# Designing a nanobody against a hemerythrin-like protein

The target is a hemerythrin-like domain-containing protein from Magnetococcus.

Target sequence: MNLTMVELGVPFMDAQHQAFVDRLTELADKPEAELLAAFPTLVSELESHFAQEEELMASCGFGAIGEHTGEHKRLLSECAMLSRFAKRGGAPAIIRFMQSELPRWFHTHLETMDAALAVHAQR

Starting nanobody, numbered sequentially along the chain: EVQLVESGGGLVQAGGSLRLSCAASGFTISGKALYWYRQAPGKEREWVAAIFSFGGTLYADSVKGRFTISRDNSKNTVYLQMNSLKPEDTAVYYCNVEDYPTAIRVTSYWGQGTQVTVSS

The two are predicted to dock like this:
Amino acid sequence: MNLTMVELGVPFMDAQHQAFVDRLTELADKPEAELLAAFPTLVSELESHFAQEEELMASCGFGAIGEHTGEHKRLLSECAMLSRFAKRGGAPAIIRFMQSELPRWFHTHLETMDAALAVHAQR
Amino acid sequence: EVQLVESGGGLVQAGGSLRLSCAASGFTISGKALYWYRQAPGKEREWVAAIFSFGGTLYADSVKGRFTISRDNSKNTVYLQMNSLKPEDTAVYYCNVEDYPTAIRVTSYWGQGTQVTVSS
């Protein structure tokens, strides 16, 4: 799946979304060992990005903050489980997550939930 | 009303197979991770298997290669196919799901369990 990004008009979101897209694109054809090594950094970047979006939602009174933060927490909970078992049989699931699910999830999340937030924040 | 109902347990000879089911009602399992745990007499409950929202799976070392977790979102059901059963697999098996309606509260749902007994 080719990952593309549409700018939403909120500078920190656009910058961080682009950095994340660049990272996933760079990793797309890397050996599994490199993907596994990059996974903790990707999770940390997601945590930081989500925290800033959640701060924005709170500051602009975004009505769907509960659903948006719930989806962030849901994704991070799966990352935490994968991380816990990375050296205990979790590598295949981590690879599948990074190569297939995360790009797909990010694309959908950006075009739905993040887009709604960006529209609200610019009013 | 939220419920998880396990079924498919029973008595089986060593080397045999069982298929456990966990049917959910009152919420949808689509987009959620689901887990199987087990508890043997006198032991702490232990994690057995996970299936993630994206379909990836994890297994405890003691069951890897013998057990398979799967899900059917259209039937709102998660399964545990247990092959090559051993007496040490004897336990009450529980399914579990965590729900994240907001980041503030995690709601964890458990079934009542189904007994699996493997005779030697």
């Amino acid at each position: 799946m080719n990952l593309t990004m549409v700018e939403l008009g909120v500078p920190f979101m656009d910058a961080q979304h682009q950095a994340f897209v660049d990272r996933l694109t760079e990793l797309a054809d890397k050996p599994e060992a490199e993907l596994l090594a990059a996974f903790p950094t990707l999770v940390s970047e997601l945590e930081s990005h989500f925290a800033q979006e959640e701060e924005l939602m709170a500051s602009c009174g975004f009505g769907a903050i509960g659903e948006h933060t719930g989806e962030h927490k849901r994704l991070l909970s799966e990352c935490a489980m994968l991380s816990r078992f990375a050296k205990r049989g979790g590598a295949p699931a981590i690879i599948r997550f990074m190569q297939s699910e995360l790009p797909r999830w990010f694309h959908t999340h950006l075009e739905t939930m993040d887009a709604a937030l960006a529209v609200h924040a610019q009013r | 009303e939220v419920q998880l109902v396990e079924s498919g347990g029973g008595l089986v000879q060593a080397g045999g197979s069982l298929r456990l089911s966990c049917a959910a009602s009152g919420f949808t399992i689509s987009g959620k991770a689901l887990y199987w745990y087990r508890q043997a007499p006198g032991k702490e409950r232990e994690w057995v298997a996970a299936i993630f929202s994206f379909g990836g799976t994890l297994y405890a070392d003691s069951v890897k290669g013998r057990f398979t977790i799967s899900r059917d979102n259209s039937k709102n059901t998660v399964y545990l196919q247990m092959n090559s059963l051993k007496p040490e697999d004897t336990a009450v098996y529980y399914c579990n799901v965590e729900d994240y309606p907001t980041a503030i509260r995690v709601t964890s749902y458990w079934g009542q369990g189904t007994q699996v007994t493997v005779s030697s």

Every structure and binding outcome here is a computed prediction, and none comes from an experiment.

## CDR2 and its neighboring loops

Problem: What happens when the starting nanobody, our first incumbent, receives F52Y+P101Q?

Solution: Predicted affinity decreases sharply. F52, in CDR2, lies against target E78, M81 and L82, while P101, in CDR3, only grazes the target. An added hydroxyl may sit poorly among those mostly nonpolar side chains, but the mutant has no reliable pose to check.

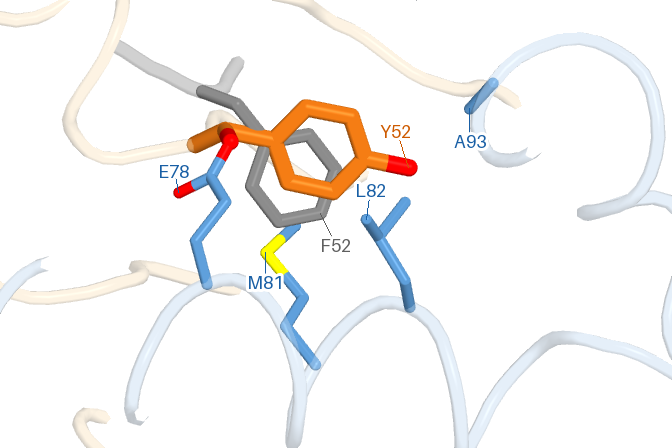
F52Y near target E78, M81 and L82, with the old side chain gray, the new one orange and target residues blue. Only one of the repeated predictions is pictured each time, with dashes for its possible hydrogen bonds; the discussion ignores those that don't recur across predictions.

Problem: How does K32Y+F54Y, placing tyrosines in CDR1 and CDR2, compare?

Solution: It is disfavored by the calculation. K32 only brushes target E78, whereas F54 nestles among target L82, R96, F97 and E101. The mutant's placement is uncertain, and neither tyrosine can be singled out.

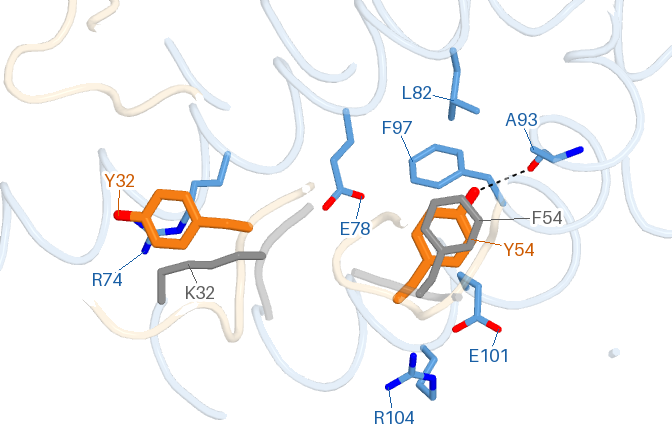
K32Y and F54Y near target E78, L82, F97 and E101.

Problem: Both substitutions in G31D+Y35I fall in CDR1. What do they do?

Solution: They are predicted to destabilize the complex greatly. Y35 rests on target M81, and G31 skims target R74. No dependable pose emerges, so the cost could come from losing the ring, losing glycine's flexibility, or both.

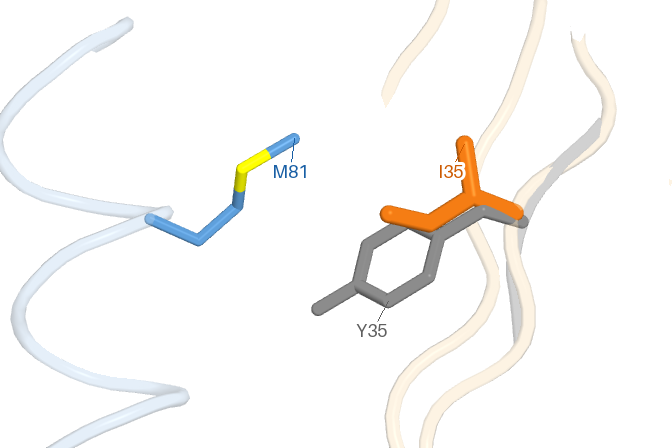
Y35I overlaid beside target M81.

Problem: What about A33K in CDR1 with L58Y in CDR2?

Solution: Predicted affinity decreases steeply. A33 sits at the edge of target E78, and L58 covers target F85 and G90. Glycine lets a partner come close to the backbone, so tyrosine may be too bulky there, though the model cannot place this mutant.

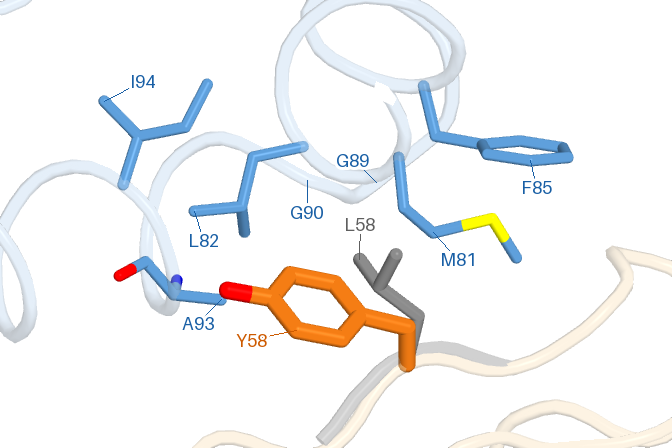
L58Y overlaid near target F85, G89 and G90.

## Aromatic contacts in CDR2 and CDR3

Problem: How does F54Y+L58V+P101Q+A103H fare?

Solution: Predicted affinity is essentially unchanged, and the incumbent stays. Y54 keeps phenylalanine's neighbors and adds a hydrogen bond to the backbone of target A93, while V58 still covers target F85 and G90. In CDR3, Q101 makes no steady contact, and H103 loses alanine's packing on target T69 and K73. Gains and losses may cancel. F54Y and P101Q are evidently tolerable in this company.

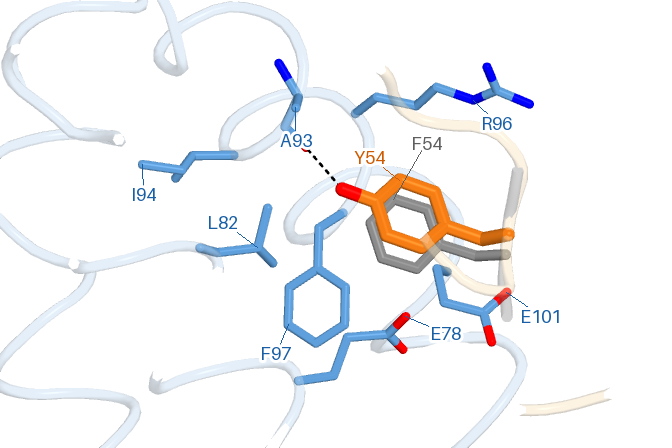
F54Y among target L82, A93, R96, F97 and E101.

Problem: What follows from K32R+F52A+F54I+Y100E?

Solution: The calculation strongly disfavors it and finds no convincing pose. R32 keeps its charge, but the binder gives up both CDR2 phenylalanines and Y100, which packs along target K73, R74 and S77 and hydrogen-bonds to S77. Removing so much aromatic surface plausibly costs packing.

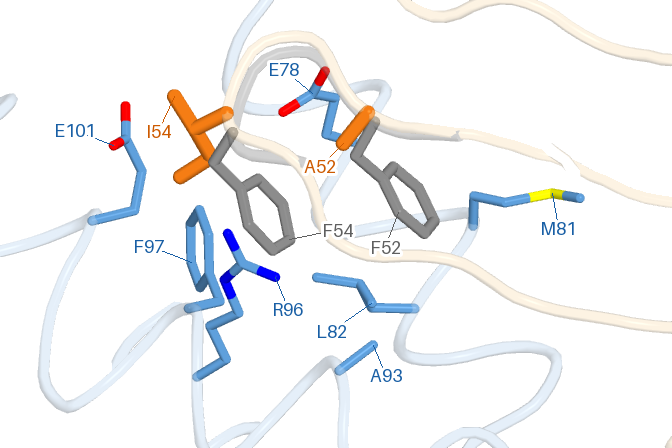
F52A and F54I overlaid near target M81, L82 and F97.

Problem: Consider T57M+L58R+Y59V in CDR2, plus Y100T. Which way does it go?

Solution: Predicted affinity decreases greatly. T57 and Y59 are peripheral, but R58 brings a charge to leucine's site on target F85, and T100 is much shorter than the tyrosine beside target S77. These are suspects only, since the pose is unresolved.

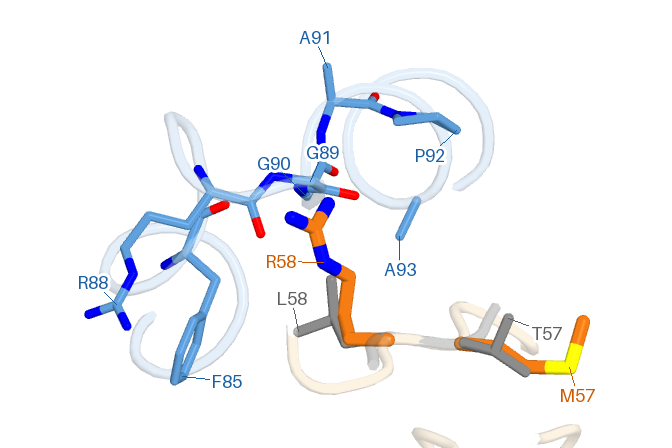
T57M and L58R overlaid near target F85, R88, G90 and A93.

Problem: What is the effect of G31A+A33L+F54R+L58I?

Solution: The mutant is predicted to destabilize the complex severely and has no trustworthy pose. Both CDR1 residues grow near target R74 and E78, and position 58 changes its branching. R54 replaces a ring with a positive charge near target R96, perhaps a poor exchange despite nearby target E101.

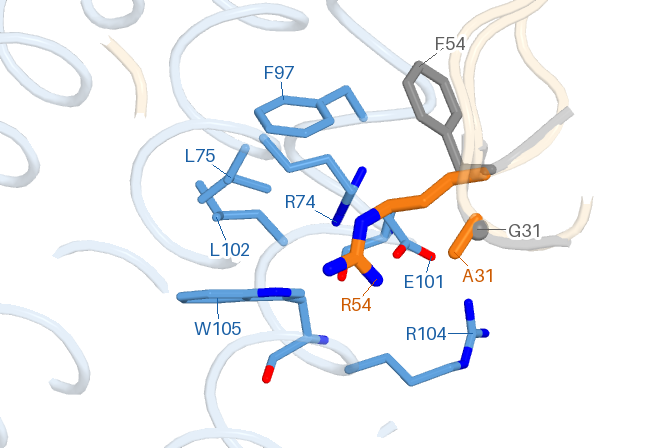
G31A and F54R overlaid near target R74, F97 and E101.

## Positions 52 and 56 and the CDR3 tip

Problem: How does the calculation judge Y35I+G56E+T102D+A103F?

Solution: Predicted affinity increases, and this mutant becomes the incumbent, carrying all its substitutions forward. The pose shifts. In CDR2, E56 packs on target A93 and forms a salt bridge with target R96, which glycine hardly reached. I35 touches target F85 as well as M81. F103 lies on target T69 and hydrogen-bonds through backbone to target K73, while D102 gives up threonine's contact with target G66.

Charge pairing and nonpolar packing may outweigh the lost hydrogen bonds from S53 to target R74 and from F54 to target R96, but no substitution is isolated. Y35I also appeared alongside G31D, so its partners matter.

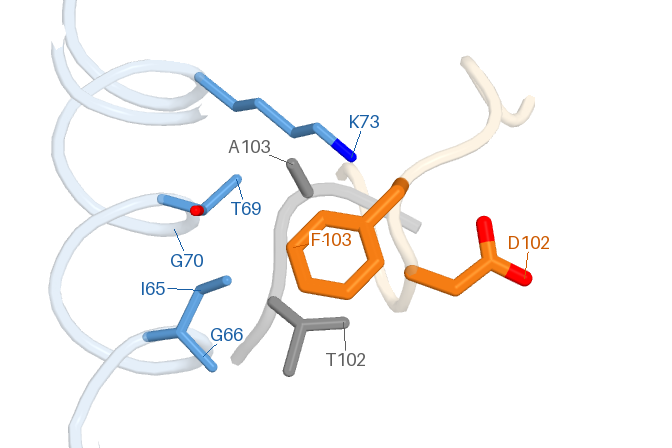
T102D and A103F near target G66, T69 and K73.

Problem: What does F52L+L58K do to this incumbent?

Solution: It is heavily disfavored by the calculation, with no settled pose. F52 spans target E78, M81, L82 and A93, and L58 covers target F85, G89 and G90. Leucine stays nonpolar at 52, whereas lysine brings charge to an uncharged patch, making it the likelier liability.

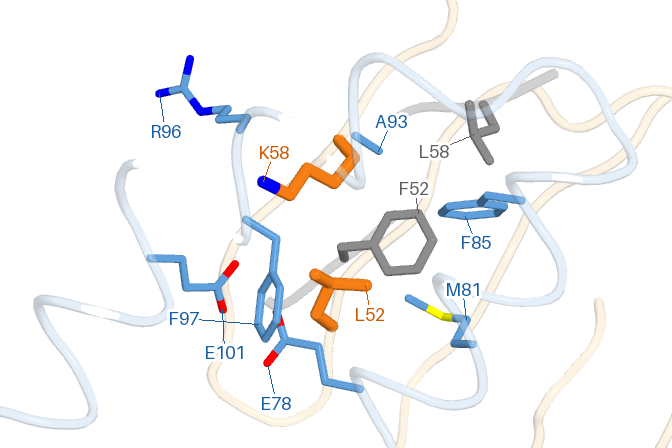
F52L and L58K near target M81, F85 and A93.

Problem: And F52I+F103L, which trades rings for aliphatic side chains?

Solution: The pair is predicted to stabilize the complex, and both substitutions enter the new incumbent. The pose moves again. I52 leaves phenylalanine's contacts for target F85. L103 leaves target T69 and K73 for V43, E47, L76 and A80, a largely nonpolar patch that plausibly suits leucine. Framework Y37 gains a hydrogen bond to target R88, although W47 comes off target F85. The credit belongs to the pair.

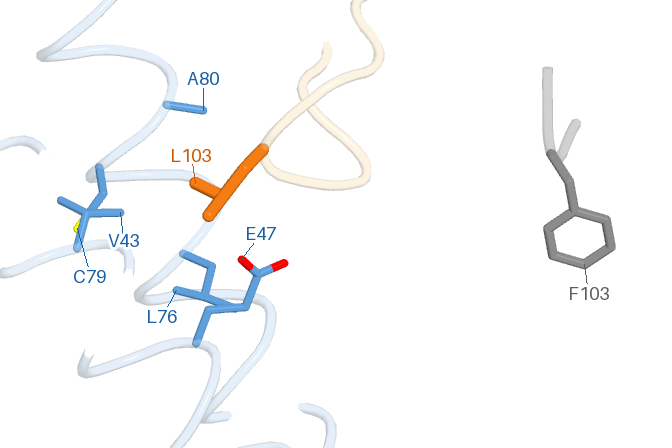
F103L with the binders superimposed, near target V43, E47, L76 and A80.

Problem: Where does I35T+F54V+L58D+L103F lead?

Solution: Predicted affinity decreases markedly, and the pose becomes indeterminate. T35 and D58 put polar groups where I35 and L58 meet target F85, and V54 shrinks the contact with target F97. Phenylalanine at 103 served in an earlier incumbent, so its return alone is a doubtful explanation.

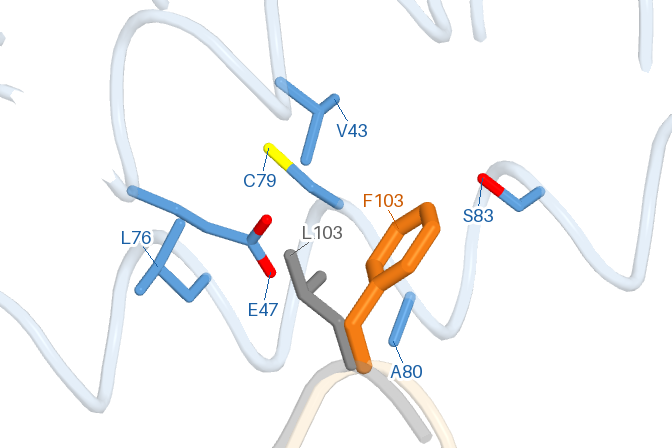
L103F near target V43, E47, L76 and A80.

Problem: What should we expect from I52Y+F54R+E56G+L103G?

Solution: The calculation disfavors it by a wide margin. The glycines remove the side chains that pair with target R96 and pack against target V43 and L76. Y52 and R54 add polarity near target F85 and F97. Without a credible pose, these costs cannot be separated.

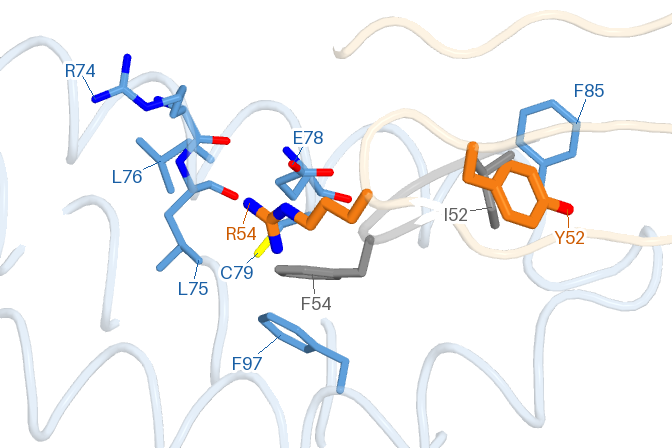
I52Y and F54R overlaid near target E78, F85 and F97.

## The target helix from L76 to F85

Problem: How does I52V+S53V+F54K+Y100I compare?

Solution: A large decrease in affinity is predicted, with no clear pose. S53 hydrogen-bonds to both the side chain and backbone of target E78, and valine lacks its hydroxyl. Y100 now stretches over target S77, A80, M81 and R84, which isoleucine probably covers less well. V52 also offers less surface to target F85, and K54 offers no ring to target F97.

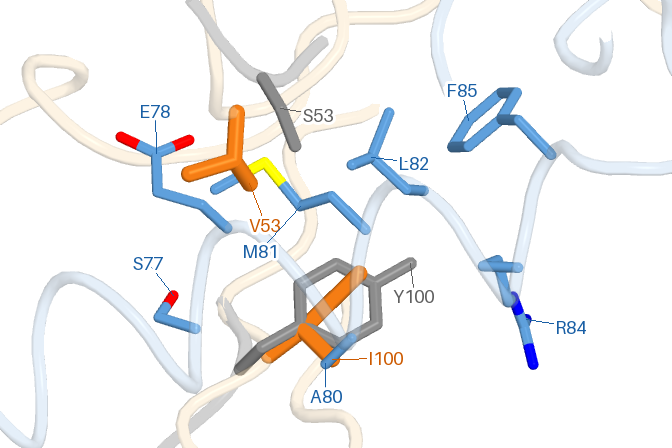
S53V and Y100I overlaid near target S77, E78, M81 and R84.

Problem: What results from A33Y+A50V+I52L+D102W, which adds bulk across the CDRs?

Solution: It is predicted to destabilize the complex substantially. Y33 hydrogen-bonds to target E78 but gives up alanine's contact with target F85. L52 also leaves F85, for target E78 and L82, while V50 stays on it and W102 reaches target G70. In the shifted pose, Y37 loses its bond to target R88, and S53 its bond to the target E78 backbone. The new contacts apparently do not repay those displaced.

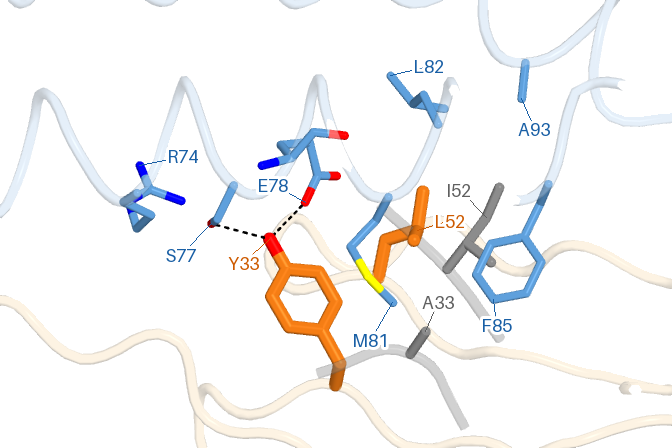
A33Y and I52L near target E78, M81, L82 and F85.

Problem: What comes of I35T with E98P in CDR3?

Solution: Predicted affinity decreases drastically. E98 forms a salt bridge with target R84, which proline cannot make, and proline may also distort the loop. Threonine offers target F85 less nonpolar surface than isoleucine. The model yields no firm pose to distinguish these effects.

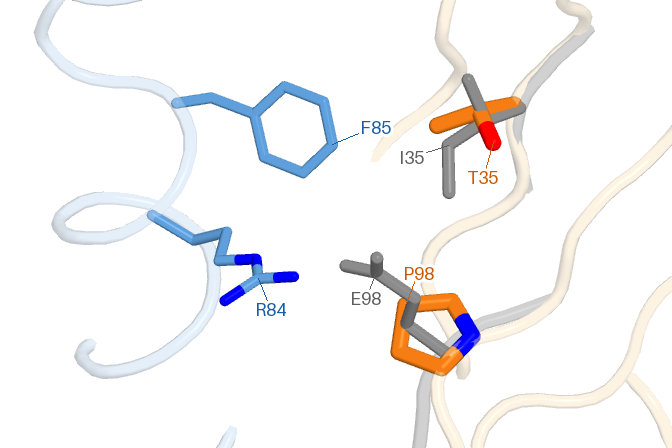
I35T and E98P overlaid near target R84 and F85.

Problem: How is A33L+I52F+S53T+Y100K received?

Solution: The calculation disfavors it. As the pose shifts, L33 only grazes target M81 and F85, where alanine packed. F52 moves to target A93 and R96, and L58 also leaves target F85, although W47 arrives there. T53 keeps a hydrogen bond to target E78 but not to its backbone. K100 loses contact with target R84, possibly through charge repulsion.

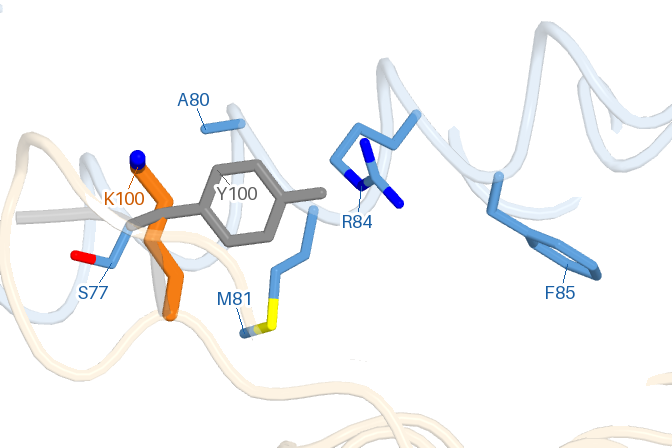
Y100K near target S77, A80, M81 and R84.

Problem: What does E56G+L103I do?

Solution: This mutant is strongly disfavored by the calculation and cannot be placed with confidence. G56 forfeits the salt bridge to target R96. Isoleucine branches closer to the backbone than leucine and may fit differently against target V43, L76 and A80. Either change could be responsible.

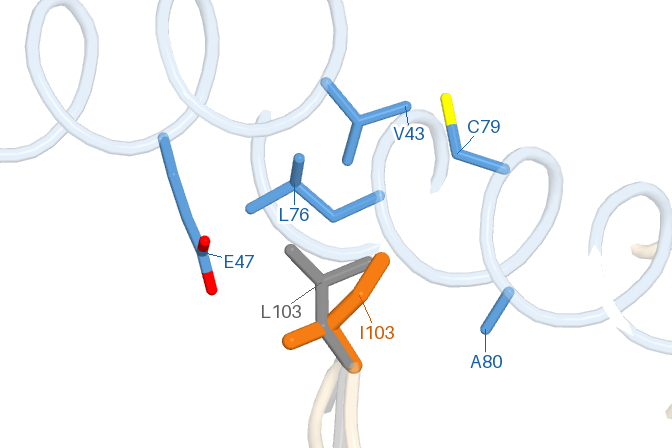
L103I near target V43, E47, L76 and A80.

## What this target wants

The best design overall carries Y35I+F52I+G56E+T102D+A103L. Its predicted affinity is far higher than the starting nanobody's, and its interface is modelled with moderate confidence.

Final sequence: EVQLVESGGGLVQAGGSLRLSCAASGFTISGKALIWYRQAPGKEREWVAAIISFGETLYADSVKGRFTISRDNSKNTVYLQMNSLKPEDTAVYYCNVEDYPDLIRVTSYWGQGTQVTVSS

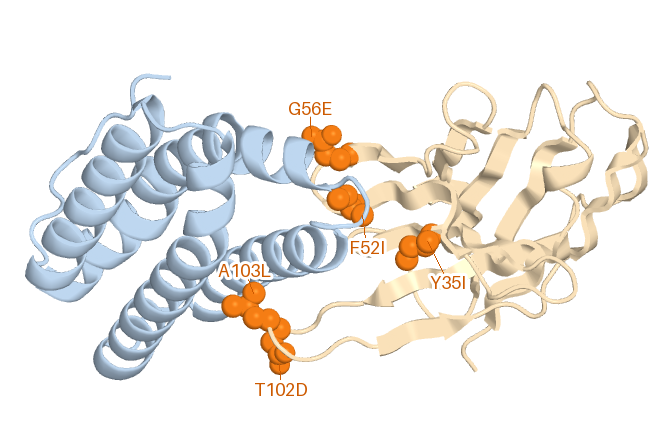
The whole final complex, with the target pale blue, the binder pale orange and side chains that differ from the start as orange spheres.

The predictions favor compact nonpolar side chains around target F85, supplied by binder A33, I35, A50, I52 and L58. They favor an aromatic ring at 54 against target F97, tyrosine at 100 along target S77 to R84, and leucine at 103 against target V43, L76 and A80. Polar partners complete the interface: binder E56 with target R96, E98 with target R84, S53 with target E78, and Y37 with target R88.

The calculations argue against charge at binder positions 54 and 58, bulk at 33, threonine at 35, and removing the acids at 56 and 98 or the ring at 100. Because every mutant combines substitutions, these preferences are inferences, and they can change as the pose moves.